Side-chain requirements of a nanobody designed against a Pcc1-like subunit

The target was the Pcc1-like subunit of the KEOPS complex from Thermoplasmata, possibly represented by a single domain. Its binding site combined the edge of a β-sheet with an adjoining helical surface. All structures and binding effects described here were computed, and none was measured.

Target sequence: MNTFTKKIVLTISFDSEKQSCIIAGSLKPEMQKDIPHVKIVLKQNKEKIILEFSAMQTNVLRAAINSYVRWIETAYSINCI

Starting nanobody sequence: QVQLQESGGGTVQPGGSLKLSCSAAPERISSFSIVGWFRQAPGQEREFVAGINKKGSITYYADSVKGRFTISRDNAMNAVYLQMNSVKAEDTAVYYCAADDGTLLGFEEEDYAYWGQGTQVTVSS

Predicted starting complex, target first:
């Protein structure tokens, strides 16, 4: 079974661990949505957020990654000191 | 016309390390929105390895190299690097640098307009 054959690991670096924690917290409600055909896992490591995306097709993967990157940029601009 | 140039390929033992470099001319590598590394082993499709955005704040990796390879950029040196650590036999391939102006993130060949000629990495025991 090859349900999710394309996987990309995204690492986003922030200026501090506090900032990455705040941004990670803002992503959790968005991640509760079921997105068909894509699996997304969030991990946090100090000043970095790590997002693992899995999908069968590149266009689905690209759309999910772009959506999350834009969300992170928005959350960053709201929470930036 | 934009030319990408890889360097740093060679032979390395399993568990070893190697650092690849990519530069551009006449444009500087810093002028591209994304820069990525791909690789192709004999008889295989060319596969995505790692990518980095213009600012360097987002790095992204194929799952097969996560935790072992690190992409970085140094705009003063006009270079993007792929640090390969804990290399395995399956990392043996020709490694290609690729770049694009208009893509937010890219992880497929079609996402990249400009390509280098490739550099051979051989992991031999």
């Amino acid at each position: 079974m090859n349900t999710f054959t394309k996987k990309i690991v995204l690492t986003i670096s922030f200026d501090s661990e506090k900032q990455s924690c705040i941004i990670a917290g803002s992503l959790k409600p968005e991640m509760q949505k079921d997105i068909p055909h894509v699996k997304i896992v969030l991990k946090q490591n100090k000043e970095k957020i790590i997002l693992e995306f899995s999908a069968m097709q590149t266009n689905v993967l690209r759309a999910a990654i772009n959506s999350y990157v834009r969300w992170i940029e928005t959350a960053y601009s709201i929470n930036c000191i | 016309q934009v030319q990408l140039q890889e360097s740093g390929g060679g032979t390395v033992q399993p568990g070893g390390s190697l650092k690849l470099s990519c530069s551009a001319a006449p444009e500087r590598i810093s002028s591209f929105s994304i820069v990525g590394w791909f690789r192709q082993a004999p008889g295989q499709e060319r596969e995505f390895v790692a990518g980095i955005n213009k600012k360097g704040s987002i790095t992204y990796y194929a799952d097969s190299v996560k935790g072992r390879f690190t992409i970085s950029r140094d705009n003063a040196m006009n270079a993007v690097y792929l640090q390969m650590n804990s290399v395995k036999a399956e990392d043996t391939a020709v490694y290609y640098c690729a770049a694009d102006d208009g893509t937010l993130l890219g992880f497929e060949e079609e996402d990249y307009a400009y390509w280098g000629q490739g550099t051979q990495v051989t992991v031999s025991s």

Residues are numbered sequentially along each chain, without an antibody numbering scheme. In the starting model, binder S57, T59 and Y61 paired backbone to backbone with target S13, T11 and V9, while binder I58 and Y60 lay against target L10. CDR3 covered the helical surface through L105, F107, E108 and D111. Each round altered the baseline, the best design up to that point, and was judged against it. All changes were in the binder.

Round 1. L104Y and E108D altered CDR3, where L104 had grazed target V69 and R70, and E108 had rested against target T58 and hydrogen-bonded to it. The pair was expected to hurt binding and was dropped. The variant could not be placed reliably on the target, so neither the bulkier ring nor the shorter acid could be singled out.

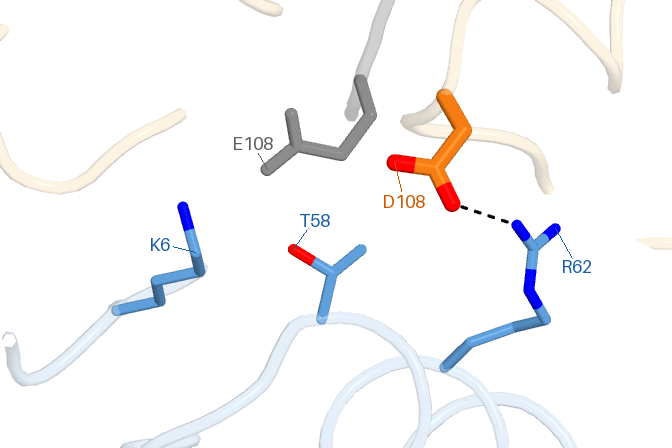
E108D beside target K6, T58 and R62, with the old side chain gray, the new one orange and target residues blue. Only one of the repeated predictions is pictured each time, with dashes for its possible hydrogen bonds; some don't hold up in repeat predictions, and the text doesn't count them.

Round 2. F107W enlarged a CDR3 ring that had touched target I8, T58, L61, R62 and I65. This was expected to hurt, and phenylalanine stayed. No dependable arrangement of the complex emerged, possibly because the indole was too large for the space between strand and helix.

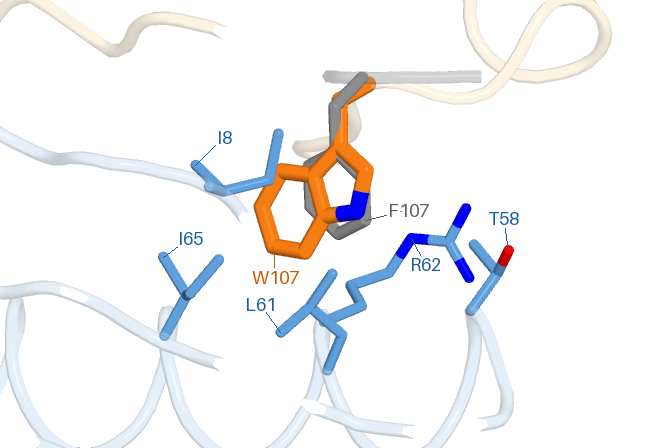
F107W superimposed on the earlier pose, with target I8, T58, L61, R62 and I65.

Round 3. E108S shortened and neutralized the side chain hydrogen-bonded to target T58. Predicted binding was essentially unchanged, and the baseline stood. Serine only brushed target T58 and R62, suggesting that the glutamate's hydrogen bond contributed little overall.

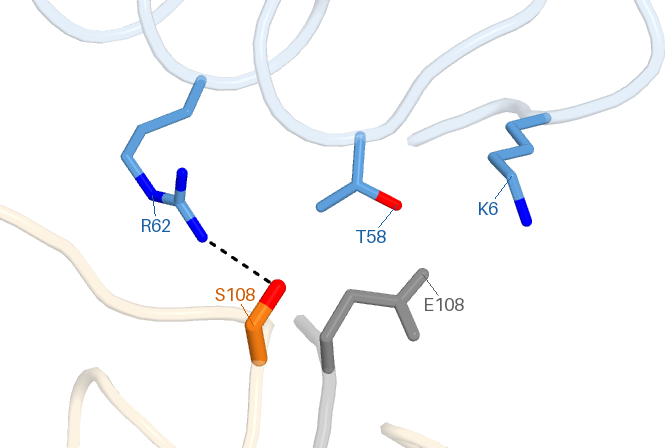
E108S near target K6, T58 and R62.

Round 4. I58N in CDR2 was combined with L105F in CDR3. Binder I58 had contacted target L10 and I12, and binder L105 had contacted target L10, I65 and V69. Expected to hurt severely, the combination was discarded. The binder's placement became uncertain. A polar amide plausibly suited the hydrophobic strand residues poorly, although the added ring may also have contributed.

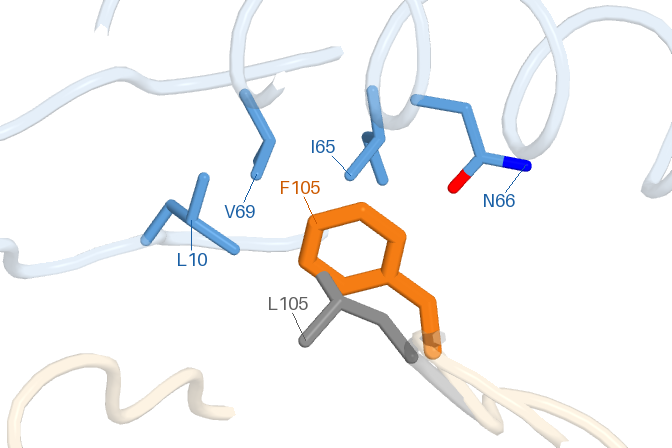
L105F superimposed on the earlier pose, with target L10, I65, N66 and V69.

Round 5. T59I and Y60F each removed a hydroxyl from CDR2, where T59 had paired with the backbone of target T11 and Y60 had leaned on target L10. The changes were expected neither to help nor to hurt and were not kept. Both contacts survived, consistent with their reliance on main-chain atoms and an aromatic ring, respectively.

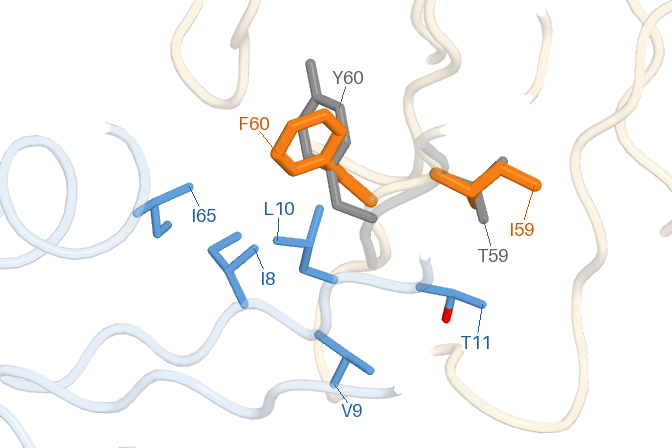
T59I and Y60F alongside target I8, V9, L10, T11 and I65.

Round 6. S33A changed a CDR1 residue with no persistent target contact, and S57N changed the CDR2 residue paired with target S13. Together they were expected to help, and both entered the baseline. A33 still made no lasting contact and N57 kept the same backbone hydrogen bond, so the contacts did not explain the gain.

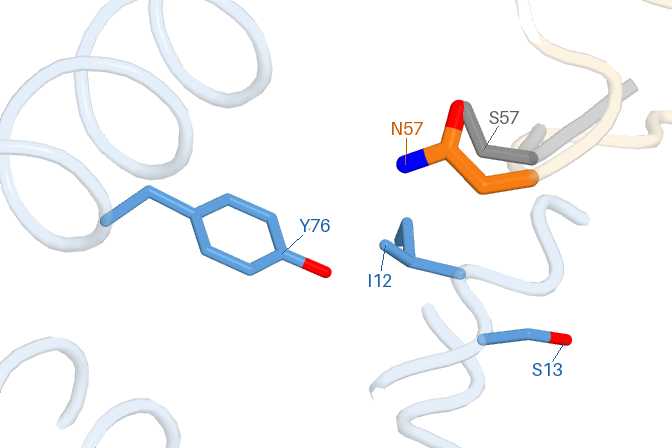
S57N near target I12, S13 and Y76.

Round 7. G102D and L104S made CDR3 more polar. G102 had lacked a stable target contact, while L104 lay against target N66 in this baseline. The pair was expected to help and was carried forward. D102 found no regular target partner, S104 only grazed target N66, and binder L105 lost contact with target V69. An effect on loop conformation or solvation was conceivable, but neither change could be credited alone.

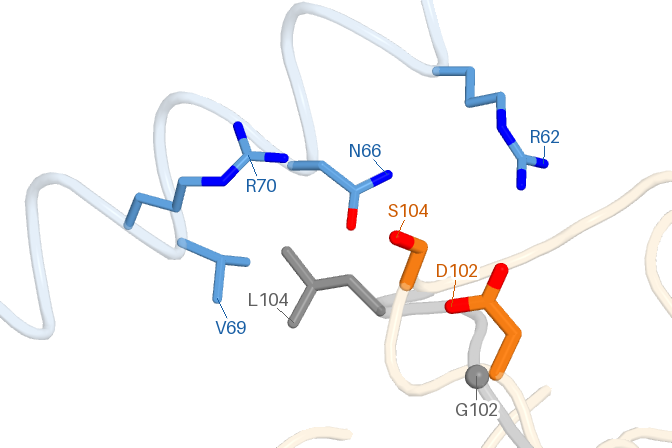
G102D and L104S with target R62, N66, V69 and R70.

Round 8. N57D put a negative charge on the residue paired with target S13. The change was expected to hurt, so asparagine was retained. The backbone bond persisted, and binder L105 regained contact with target V69. Since the two side chains are similar in shape, the penalty may have come from the charge or the loss of the amide's hydrogen-bond donor.

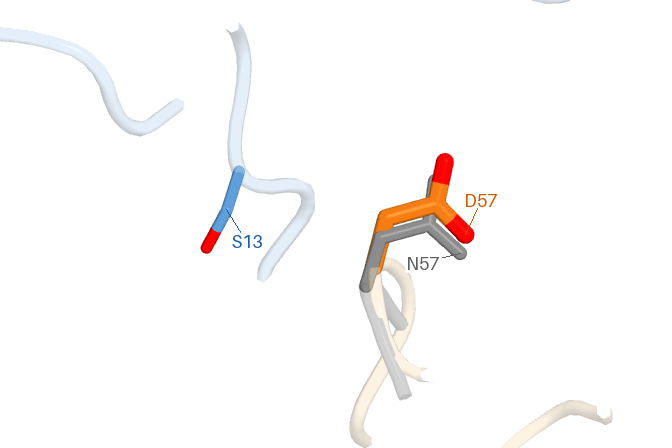
N57D beside target S13.

Round 9. F107Y added a hydroxyl to the ring lodged among target I8, T58, L61, R62 and I65. It was expected to hurt greatly and was rejected. Tyrosine kept most of that packing and hydrogen-bonded to the backbone of target T58 and R62, while target V69 exchanged its contact with binder I58 for one with L105. The new bonds perhaps failed to repay the cost of fitting a longer, more polar group into a confined space.

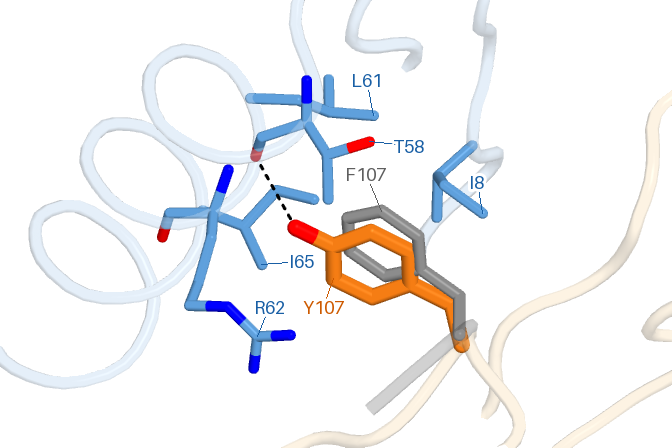
F107Y among target I8, T58, L61, R62 and I65.

Round 10. S104G and L105F changed two neighbors of target N66, which S104 had touched lightly and L105 had hydrogen-bonded through its backbone. They were expected to hurt, leaving the baseline in place. G104 had no consistent contact, F105 met target I65 without the hydrogen bond, and binder I58 parted from target V69. Either glycine's flexibility or the ring's bulk could have unsettled the loop.

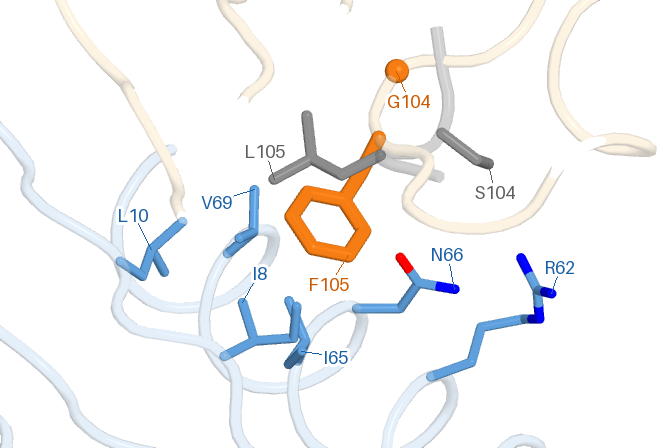
S104G and L105F with target I8, L10, R62, I65, N66 and V69.

Round 11. F107V put a small, branched side chain in place of the ring contacting target I8, T58, L61, R62 and I65. This change was expected to help and joined the baseline. Valine itself packed against only target T58 and R62, but R62 gained a hydrogen bond from the binder's L105 backbone and packing from binder D111. The smaller residue probably let CDR3 settle against the helix, a reading consistent with the results for tryptophan and tyrosine.

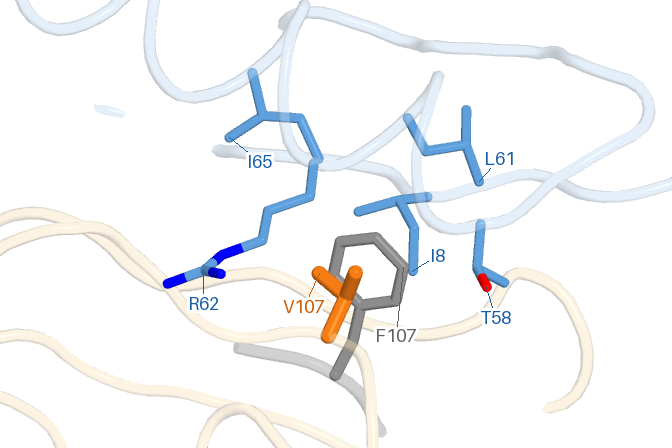
F107V among target I8, T58, L61, R62 and I65.

Round 12. T59Y was paired with G106E. Binder T59 had bonded to the main chain of target T11, and G106 in CDR3 had skimmed target R62. The pair was expected to hurt substantially and was set aside. Without a trustworthy model of the complex, the cause remained open. Glutamate may have crowded a turn that needed glycine, or tyrosine may have disturbed a strand that accepted β-branched threonine and isoleucine.

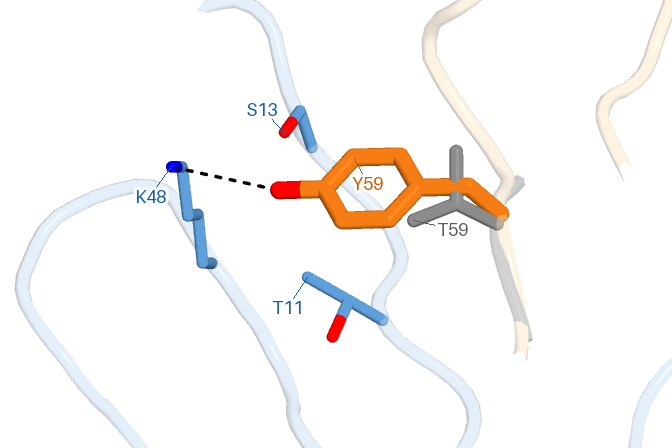
T59Y near target T11, S13 and K48.

Round 13. L105K and D111I added one charge to CDR3 and removed another. L105 had contacted target I65 and made backbone hydrogen bonds to target R62 and N66, while D111 had formed a salt bridge with R62. These changes were expected to hurt markedly and were not adopted. The binder shifted, with K105 just reaching target R70 and I111 lying against target N66. Binder Y60 gained target V69, but binder F48 lost target I8, and binder I58 lost target L10 and V69. Losing both a hydrophobic contact and a salt bridge likely loosened the loop's hold on the helix.

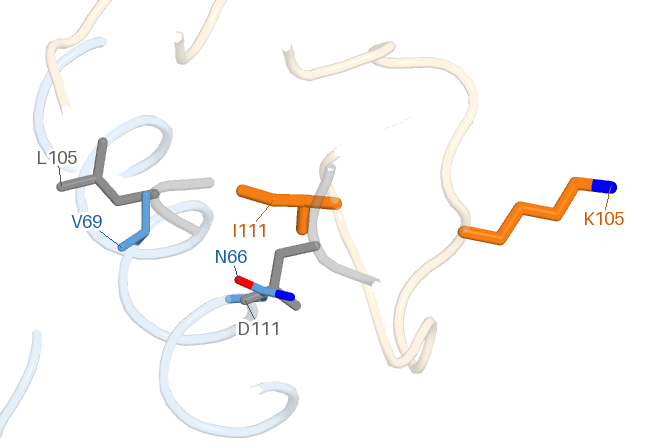
L105K and D111I with target N66 and V69, the old binder superimposed on the new pose.

Round 14. I58H replaced the residue resting on target L10, I12 and V69, and E108D shortened the acid bonded to target T58. The combination was expected to hurt badly, and the baseline was kept. No reliable binding orientation was found. Given the earlier tolerance of serine at binder position 108, a polar imidazole on the hydrophobic patch seemed the likelier cause, though it was not tested alone.

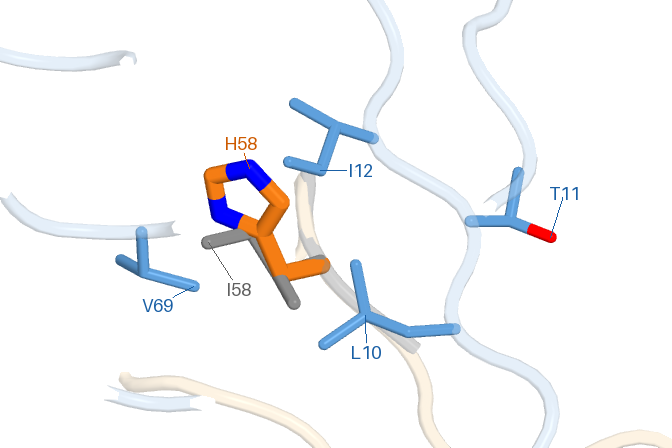
I58H superimposed on the earlier pose, with target L10, T11, I12 and V69.

Round 15. N57V made the backbone partner of target S13 hydrophobic. It was expected to hurt greatly and was discarded. That pairing held, binder T59 gained a hydrogen bond to the backbone of target T11, and binder V107 reached target I8. However, V107 left target R62, and binder L105 lost its backbone bonds to target R62 and N66. An adjustment along the strand may thus have drawn CDR3 away from the helix.

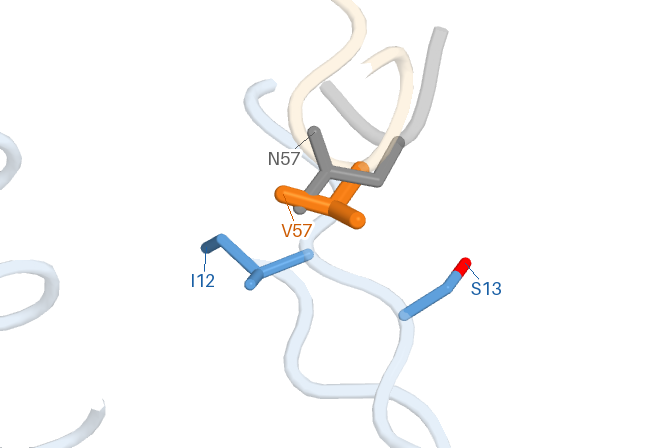
N57V beside target I12 and S13.

Round 16. S104N and E108L replaced a serine in glancing contact with target R62 and N66 and the glutamate bonded to target T58. Little difference in binding was expected, so neither was retained. N104 lay against target N66 and hydrogen-bonded to target R70, and L108 touched target T58 and N59. Binder L105 lost its backbone bond to target R62, and the gains and losses may have cancelled.

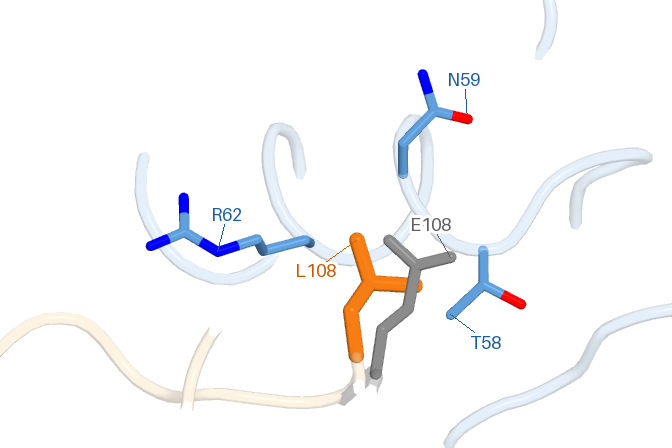
E108L near target T58, N59 and R62.

The best design overall was the baseline established in round 11. It carried S33A, S57N, G102D, L104S and F107V, had a confidently modelled interface, and was predicted to bind far better than the starting nanobody.

Final nanobody sequence: QVQLQESGGGTVQPGGSLKLSCSAAPERISSFAIVGWFRQAPGQEREFVAGINKKGNITYYADSVKGRFTISRDNAMNAVYLQMNSVKAEDTAVYYCAADDDTSLGVEEEDYAYWGQGTQVTVSS

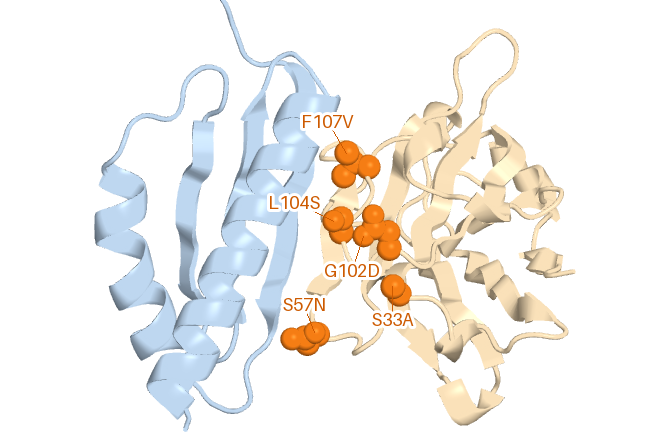
The whole final complex, with the target pale blue, the binder pale orange and side chains differing from the start as orange spheres.

The predictions favored a binder that engaged strand and helix together. Binder positions 57, 59, 61 and 63 paired with the backbone of target S13, T11, V9 and K7, supported by binder F48 on target I8 and a salt bridge from binder K66 to target E52. Position 57 favored neutral, polar asparagine over aspartate or valine. Hydrophobic I58 suited target L10, I12 and V69, while position 59 accepted either β-branched residue tried and position 60 accepted tyrosine or phenylalanine.

On the helix, the predictions favored compact, nonpolar valine at binder position 107, leucine at 105 against target I65, and aspartate at 111 opposite target R62. Small polar residues were acceptable at 104, and 108 did not require glutamate. The clearest choices to avoid were tryptophan or tyrosine at 107 and aspartate or valine at 57. Polar residues at 58, phenylalanine or lysine at 105, and replacement of G106 or D111 were also disfavored, although that evidence came only from paired changes.